# Side-chain chemistry at a minibinder interface with a VOC family protein

A protein surface that mixes aromatic rings with charged groups poses a double problem: a binder must cover the nonpolar patches while supplying partners for the polar atoms it shields from water. The target here, a VOC family protein from Actinomycetes, presents such a surface across its strands and adjoining loops.

Target sequence: MTTGNPHSQSVIPRVFVREPAGFVTFLRDIFGAQGEFHDGRPADVVIGDSVIMVSGIEERGEFPAFLYIYVENADAAFHRALDAGAESLEEPADMFYGDRRAMIRDPFGNILQIAHRVV

Starting minibinder, 91 residues: MKKVKLSIEQEGDYLEVSVKNENGKYVFAQFIKIEADDDHAIIALADMVVSAALLNGRLDIENSENLTKDELILRVFELIKDELEEVRASQ

Predicted structure:
Amino acid sequence: MTTGNPHSQSVIPRVFVREPAGFVTFLRDIFGAQGEFHDGRPADVVIGDSVIMVSGIEERGEFPAFLYIYVENADAAFHRALDAGAESLEEPADMFYGDRRAMIRDPFGNILQIAHRVV
Amino acid sequence: MKKVKLSIEQEGDYLEVSVKNENGKYVFAQFIKIEADDDHAIIALADMVVSAALLNGRLDIENSENLTKDELILRVFELIKDELEEVRASQ
């Protein structure tokens, strides 16, 4: 018997950035994310099968996110991110644990590791 | 130069894995469920920990000055696994 819940995620990361609308646009452009930011509440942003919440920094102060994001093609997403203003920290490489992974600092100050499984 | 400290501590039903600077301020923090048994997720977390630490200084782990980044990742992976097992055994 299925639960019928399309979003069965038990943990939802929260990301706090100074320019949340711009960050949601960046996520849409780089990762194919779905969602929109509206003032006064967090945005639910869907990346693949996962949801994250994007908020401004009004009462929390800034704490850069560190996310490990699975994509279909790490090299393609990495290059799209650089074209959108991200800084390369580590170019795509095959890691010993079976992921092909890159690492960037996005234009909003977060660290994003971008990976796909190599098997 | 700057030393950053790895901490692995139980927080309720979670293990908090964190890196703090010399002033005790968080530069990285993530949580993993005590029941986690997905080694791939744990080693990805270890990669995140080591990466965050190296971006902010040198990781304060004994006998680590000659380790490659991959060896540091494996070391942190084992530290997380050991703590998960210890916490589970105490429950």

All structures and binding effects described here, however plausible, are computed rather than measured.

The starting binder meets the target mainly through strand 3, helix 1 and helix 2. Each mutant is made from, and compared with, the best design so far, called the template. Edits always refer to the binder, and target residues are identified as such.

## Helix 1 and the adjoining strand

The model suggests that A29D/S51W leaves affinity for the target far lower than before. In the template, A29 grazes target F63, while S51 lies against target F66 and M103 and hydrogen-bonds to target Q113. The mutant cannot be placed reliably on the target. Tryptophan may be too large for the serine's space, and aspartate may be poorly solvated near an aromatic ring, but their effects cannot be separated.

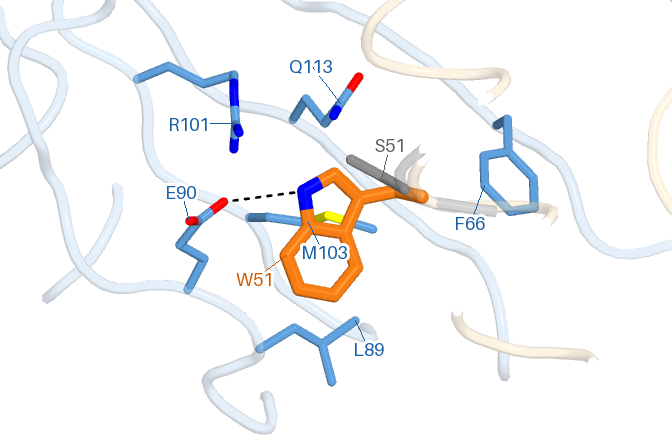
S51W among target F66, R101, M103 and Q113, with the old side chain in gray, the new one in orange and target residues in blue. The close-ups each come from a single predicted structure, whose polar contacts are dashed; the discussion ignores those that don't recur across predictions.

Computationally, the binder carrying F28V/H40E binds very unfavorably compared with the template. F28 normally rests against target F66, and H40 hydrogen-bonds to target Y70, D99 and the backbone of Y97. No dependable binding mode emerges for the mutant. Valine gives up an aromatic contact and glutamate would bring negative charge toward target D99, so either could contribute.

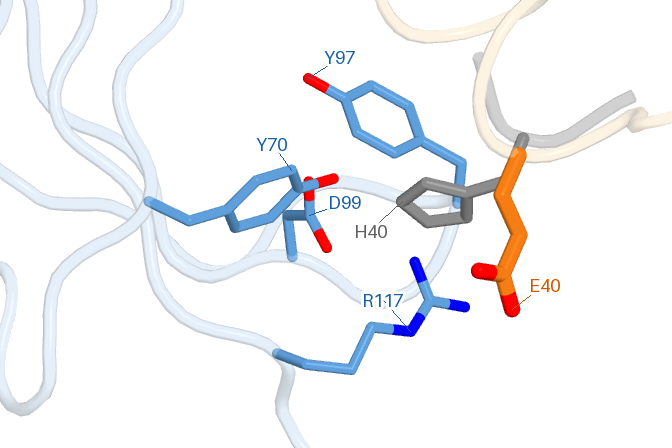
H40E with target Y70, Y97, D99 and R117.

The binder bearing I43A/M48F is predicted to engage the target less tightly than the template does. A43 still touches target F96 and Y97, but F48 meets only target F66, whereas methionine also reaches target L67 and Y68. Elsewhere, F28 loses target F66, A44 loses target Y68, and H40 loses its hydrogen bond to target Y70. Together, a shortened side chain and a rigid ring appear to disturb how helix 1 sits.

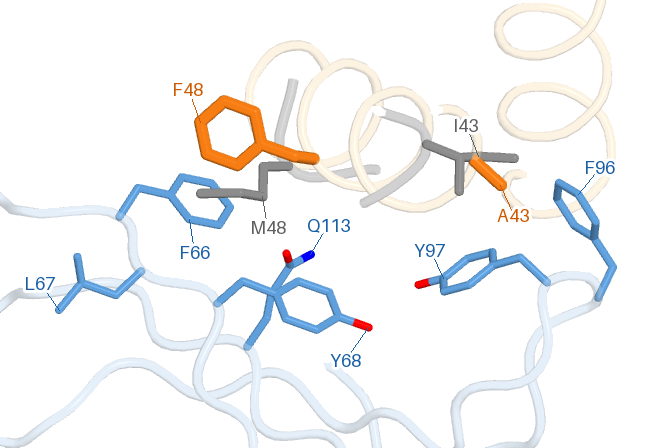
M48F and I43A with target F66, L67, Y68, F96 and Y97.

## Helix 2 and strand 3

It would seem that A29N/I73P leaves predicted affinity far lower. The template's I73 lies against target F96, and A29 has only marginal contact with target F63. The mutant's position is too uncertain for new contacts to be assigned. Proline lacks the backbone NH that a helix uses for hydrogen bonding and may distort helix 2, although the asparagine could also matter.

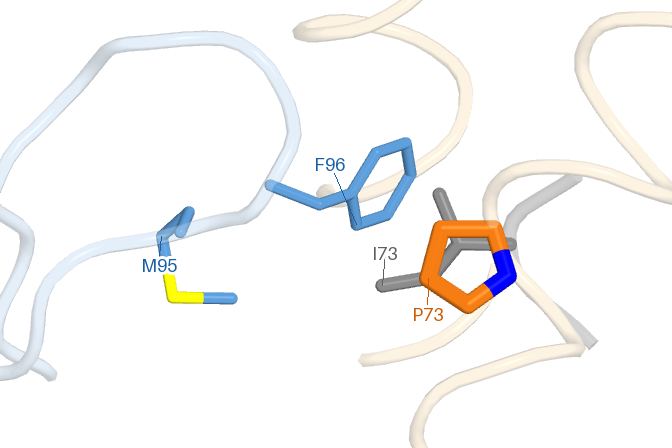
I73P beside target M95 and F96.

The model suggests that F28R/D70N lowers affinity. R28 stays against target F66 and adds a hydrogen bond to its backbone, while N70 touches target F96 as the aspartate does. The added bond is evidently not enough, and the cost may lie in the lost ring, the altered charges or both.

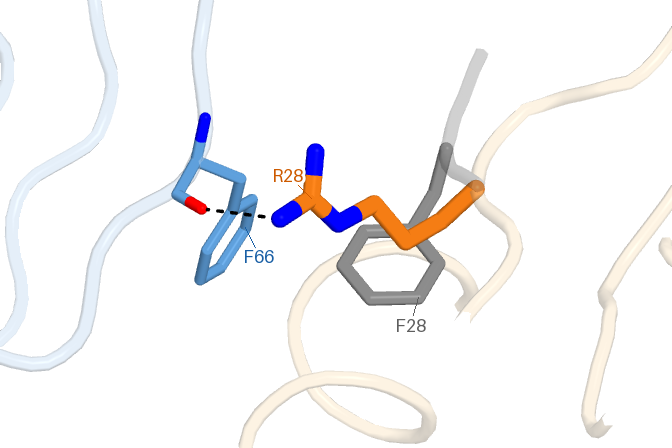
F28R beside target F66.

In the calculations, the binder carrying K33M/I73A compares unfavorably with the template. K33 brushes target S10, whereas M33 has no lasting partner. A73 keeps the contact with target F96, but a methyl group offers the ring less surface than isoleucine does. That is a plausible cost, though it is not isolated from the strand edit.

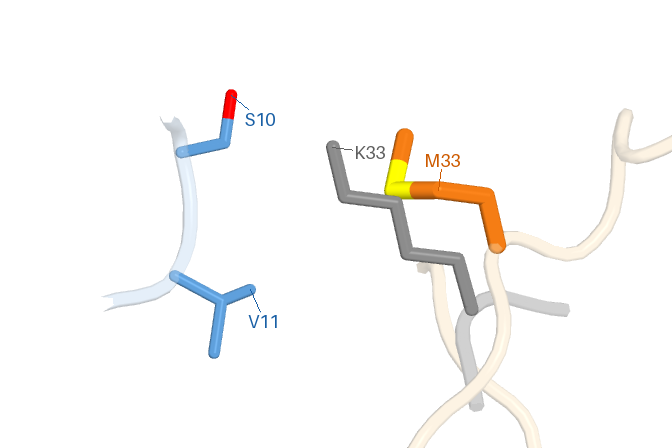
K33M near target S10 and V11.

The binder bearing Y14S/D70E is expected to engage the target about as tightly as the template does. Position 14, on strand 2, makes no persistent target contact as either residue, and E70 preserves both the negative charge and the contact with target F96. The longer acid appears to be tolerated, but neither edit is carried forward.

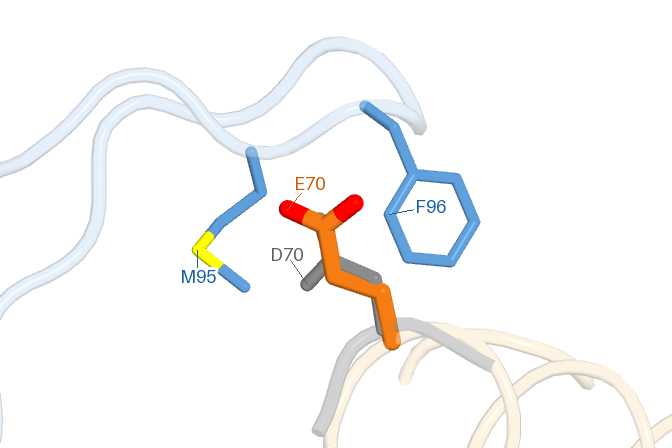
D70E beside target M95 and F96.

## The target's strand surface and its binder partners

It would seem that L55H/D70E leaves computed affinity much lower. In the template, L55 nestles against target L89 and I111, and D70 adjoins target F96. The mutant has no well-defined placement. Because D70E is tolerated alongside Y14S, suspicion falls on histidine, a polar ring in an aliphatic patch.

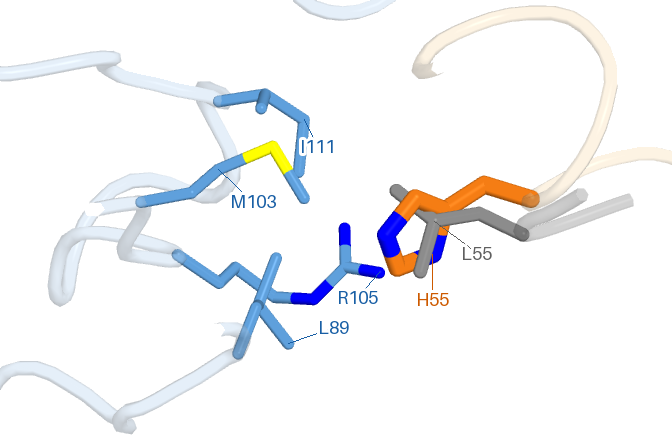
L55H with target L89, M103, R105 and I111.

The model suggests that Q30H/F31Y leaves affinity higher than before. On strand 3, H30 retains the glutamine's hydrogen bond to the backbone of target F66, and position 31 shows no consistent target contact before or after. A less flexible side chain might form the same bond at lower cost, but the contacts do not identify the source of the gain. Both edits enter the template.

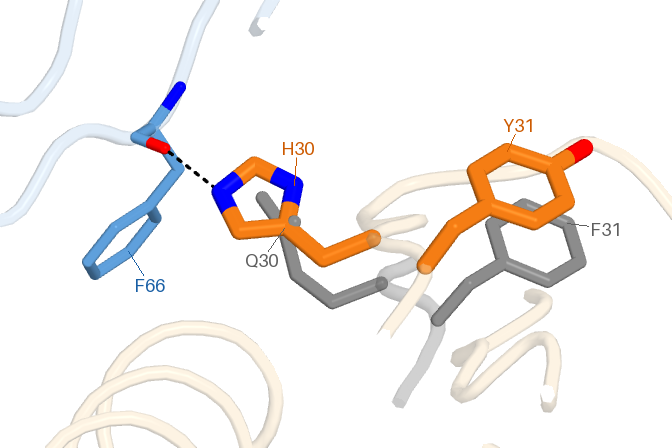
Q30H and F31Y with target F66.

Computationally, the binder carrying L55V/I73V binds far less favorably than this new template. Leucine at 55 lies firmly against target L89 and I111, whereas valine only skims target L89, M103 and R105. V73 still meets target F96, and D47 gains a contact with target R101. Valine may be too short at 55, and it is a relatively poor helix former at either position.

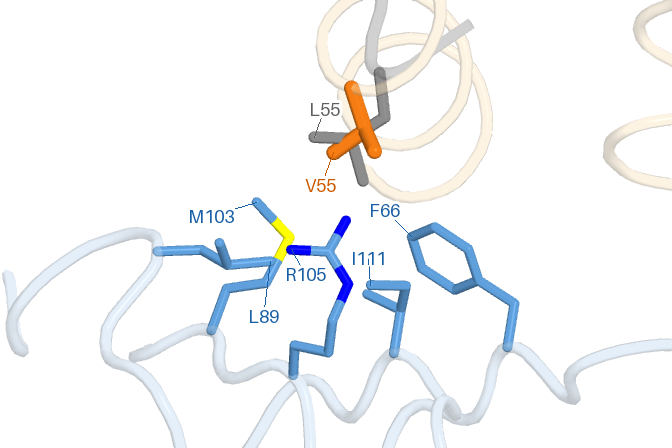
L55V with target F66, L89, M103, R105 and I111.

The binder bearing D47Y/K69R is predicted to hold the target much less tightly than the template does. D47 forms a salt bridge with target R101 and hydrogen-bonds to target Y97, while K69 pairs with target E90 close to target R101. The mutant yields no trustworthy complex. Tyrosine removes a complementary charge and adds bulk, and arginine may sit badly near target R101, but neither edit is tested alone.

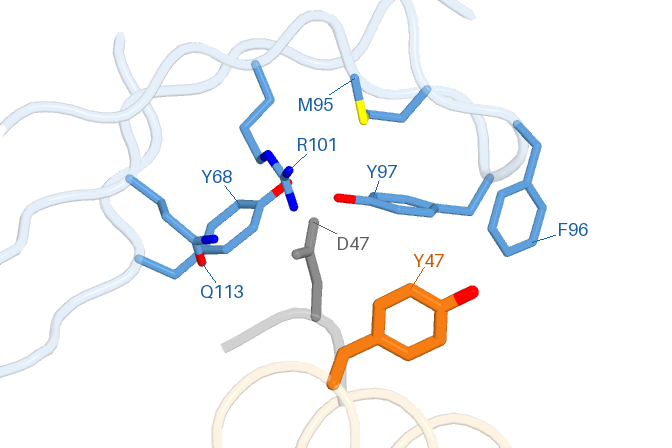
D47Y with target Y68, F96, Y97, R101 and Q113.

It would seem that F28Y leaves modelled affinity lower. Y28 keeps the contact with target F66, and D47 gains a hydrogen bond to target Q113, so the contacts do not explain the loss. The only chemical difference is a hydroxyl, which may be costly to remove from water here.

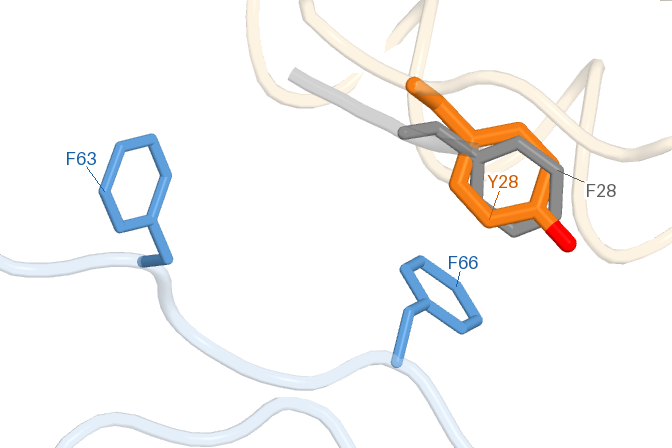
F28Y beside target F63 and F66.

The model suggests that E16D raises affinity for the target. This strand 2 edit shortens the side chain by a methylene and keeps its charge. Neither residue contacts the target consistently in this comparison, leaving the gain unexplained. E16D joins Q30H/F31Y in the template.

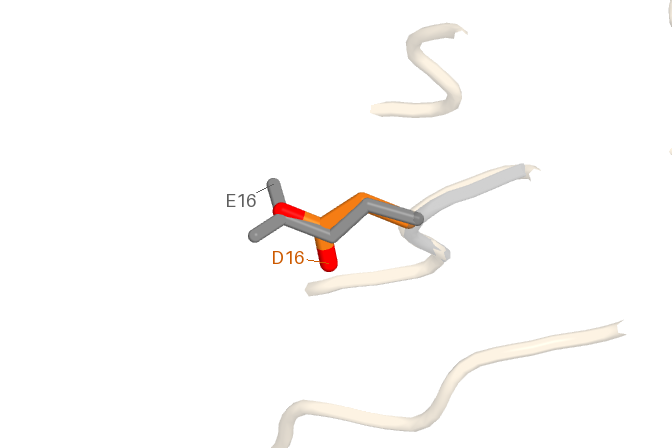
E16D on the binder, with no target residue close enough to be drawn.

By computation, the binder carrying F28M/L74M binds less favorably than the template. The methionines keep the original partners, target F66 for position 28 and target F96 for position 74, and L55 gains contact with target M103. Flexible chains may fit these rings less well than the residues they replace, although the share of each edit is unknown.

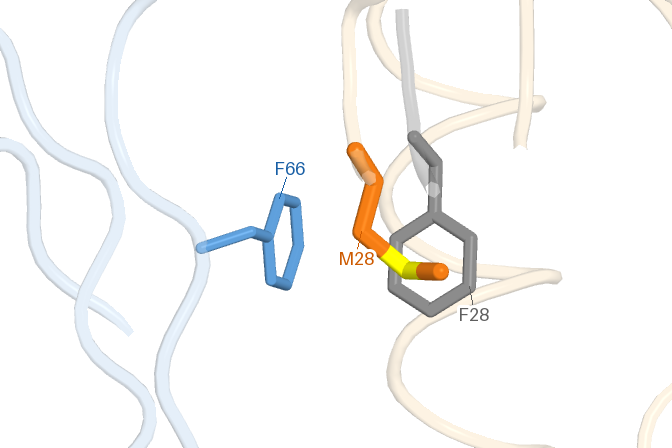
F28M beside target F66.

## The helices and the target's aromatic loop

The binder bearing D70I is predicted to engage the target far less tightly than the template does. I70 still touches target F96, but the binder shifts: H40 gains contact with target G98 and a hydrogen bond to the backbone of target Y97, while S51 loses target F66. Since glutamate appears tolerated here, the trouble may be the lost polarity or the branched shape. An aromatic neighbor does not necessarily call for a hydrophobic partner.

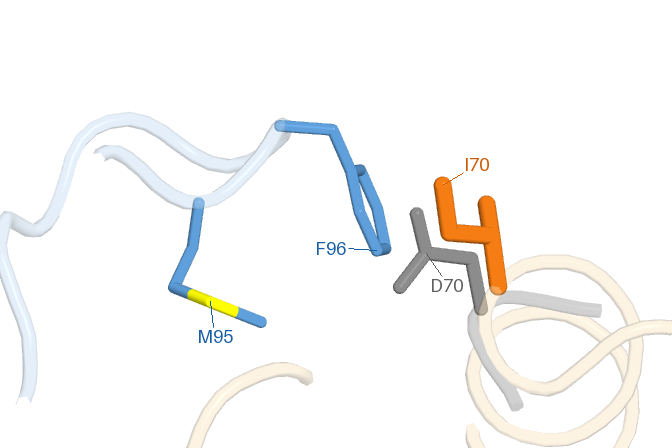
D70I beside target M95 and F96.

It would seem that L72K/E86R leaves predicted affinity about where it was. Both positions lie on helix 2 and lack sustained target contacts before and after, so the added positive charge probably has little to act on. The template is unchanged.

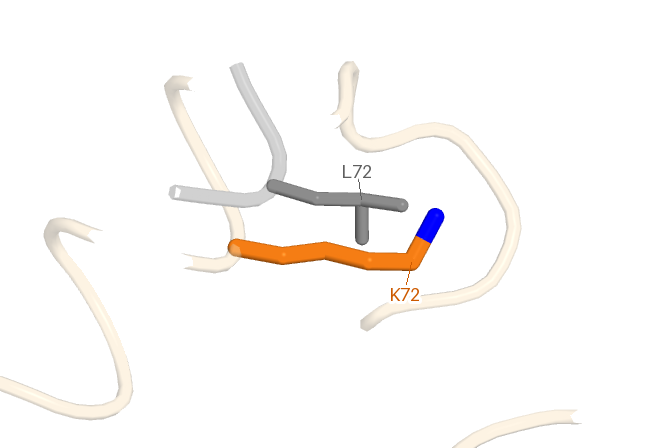
L72K on the binder, with no target residue near enough to appear.

The model suggests that H40Q/D70I leaves affinity far lower than before. In the current template, H40 hydrogen-bonds to target Y70, D99 and R117 and lies against target Y97. Q40 keeps only the bond to target D99 and a contact with target R117, while I70 remains beside target F96. D70I alone already causes a large predicted loss, so the cost of the thinner network is unknown.

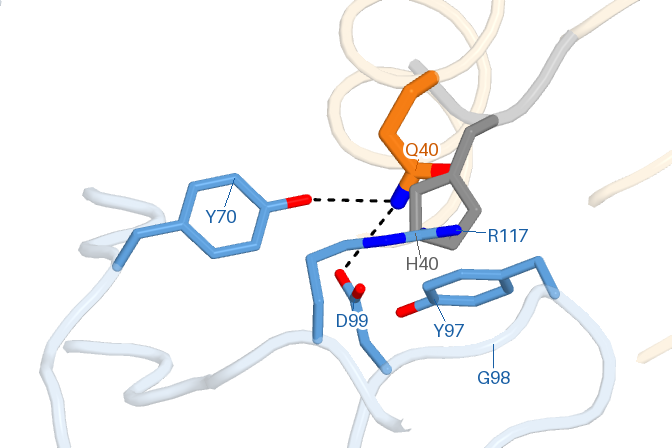
H40Q with target Y70, Y97, G98, D99 and R117.

Computationally, the binder carrying I32L/A44V binds favorably compared with the template. On strand 3, L32 reaches target S10, where isoleucine has no regular partner. On helix 1, V44 keeps the alanine's contact with target Y68 and adds target Y97. H40 gains a hydrogen bond to the backbone of target Y97 but lies less closely against target D99. Both edits plausibly fill spare space, and both are kept.

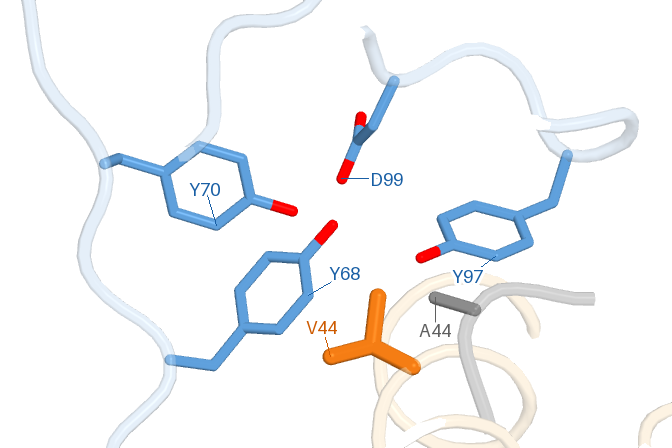
A44V with target Y68, Y70, Y97 and D99.

## The assembled interface

The best design overall carries E16D/Q30H/F31Y/I32L/A44V and is predicted to bind far better than the starting binder.

Final sequence: MKKVKLSIEQEGDYLDVSVKNENGKYVFAHYLKIEADDDHAIIVLADMVVSAALLNGRLDIENSENLTKDELILRVFELIKDELEEVRASQ

Its interface is modelled with confidence and includes contacts not evident when the edits first appear. D16 forms a salt bridge with target R60, and H30 lies against target V11, P13 and F66. Y31 pairs its backbone with that of target I12, hydrogen-bonds to target R14 and touches target M53. These contacts may help account for the earlier gains, though they do not establish the cause.

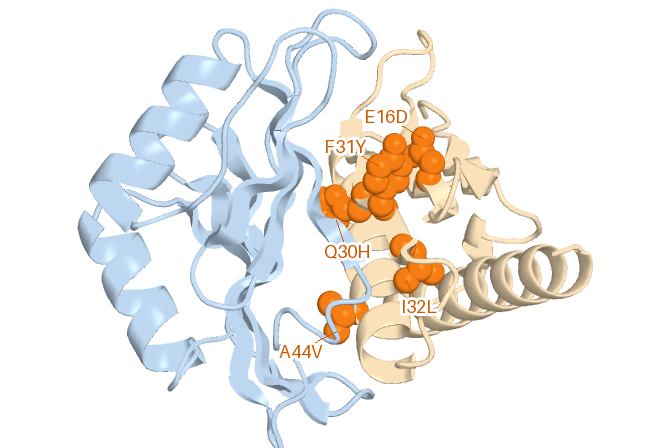
The final complex, with the target in pale blue, the binder in pale orange and side chains that differ from the start as orange spheres.

## What the target asks of a binder

The predictions favor a helix 1 that combines polar partners with closely fitted nonpolar ones. Histidine at 40 serves target Y70 and D99, aspartate at 47 complements target R101, and a small serine at 51 bonds to target Q113. I43, V44 and M48 cover the target's aromatic rings, and leucine at 55 reaches target L89 and I111. Most of these preferences rest on paired edits and remain inferences.

On the strands, the predictions favor phenylalanine at 28 against target F66, histidine and tyrosine together at 30 and 31, leucine at 32 alongside V44, and aspartate at 16. On helix 2, they favor keeping lysine at 69 near target E90, with an acid at 70 and the aliphatic I73 and L74 around target F96.

Single edits argue directly against tyrosine at 28 and isoleucine at 70. Paired edits also caution against bulky rings at 47, 48 or 51, an acid at 40, a short or polar residue at 55, and proline or smaller side chains at 73.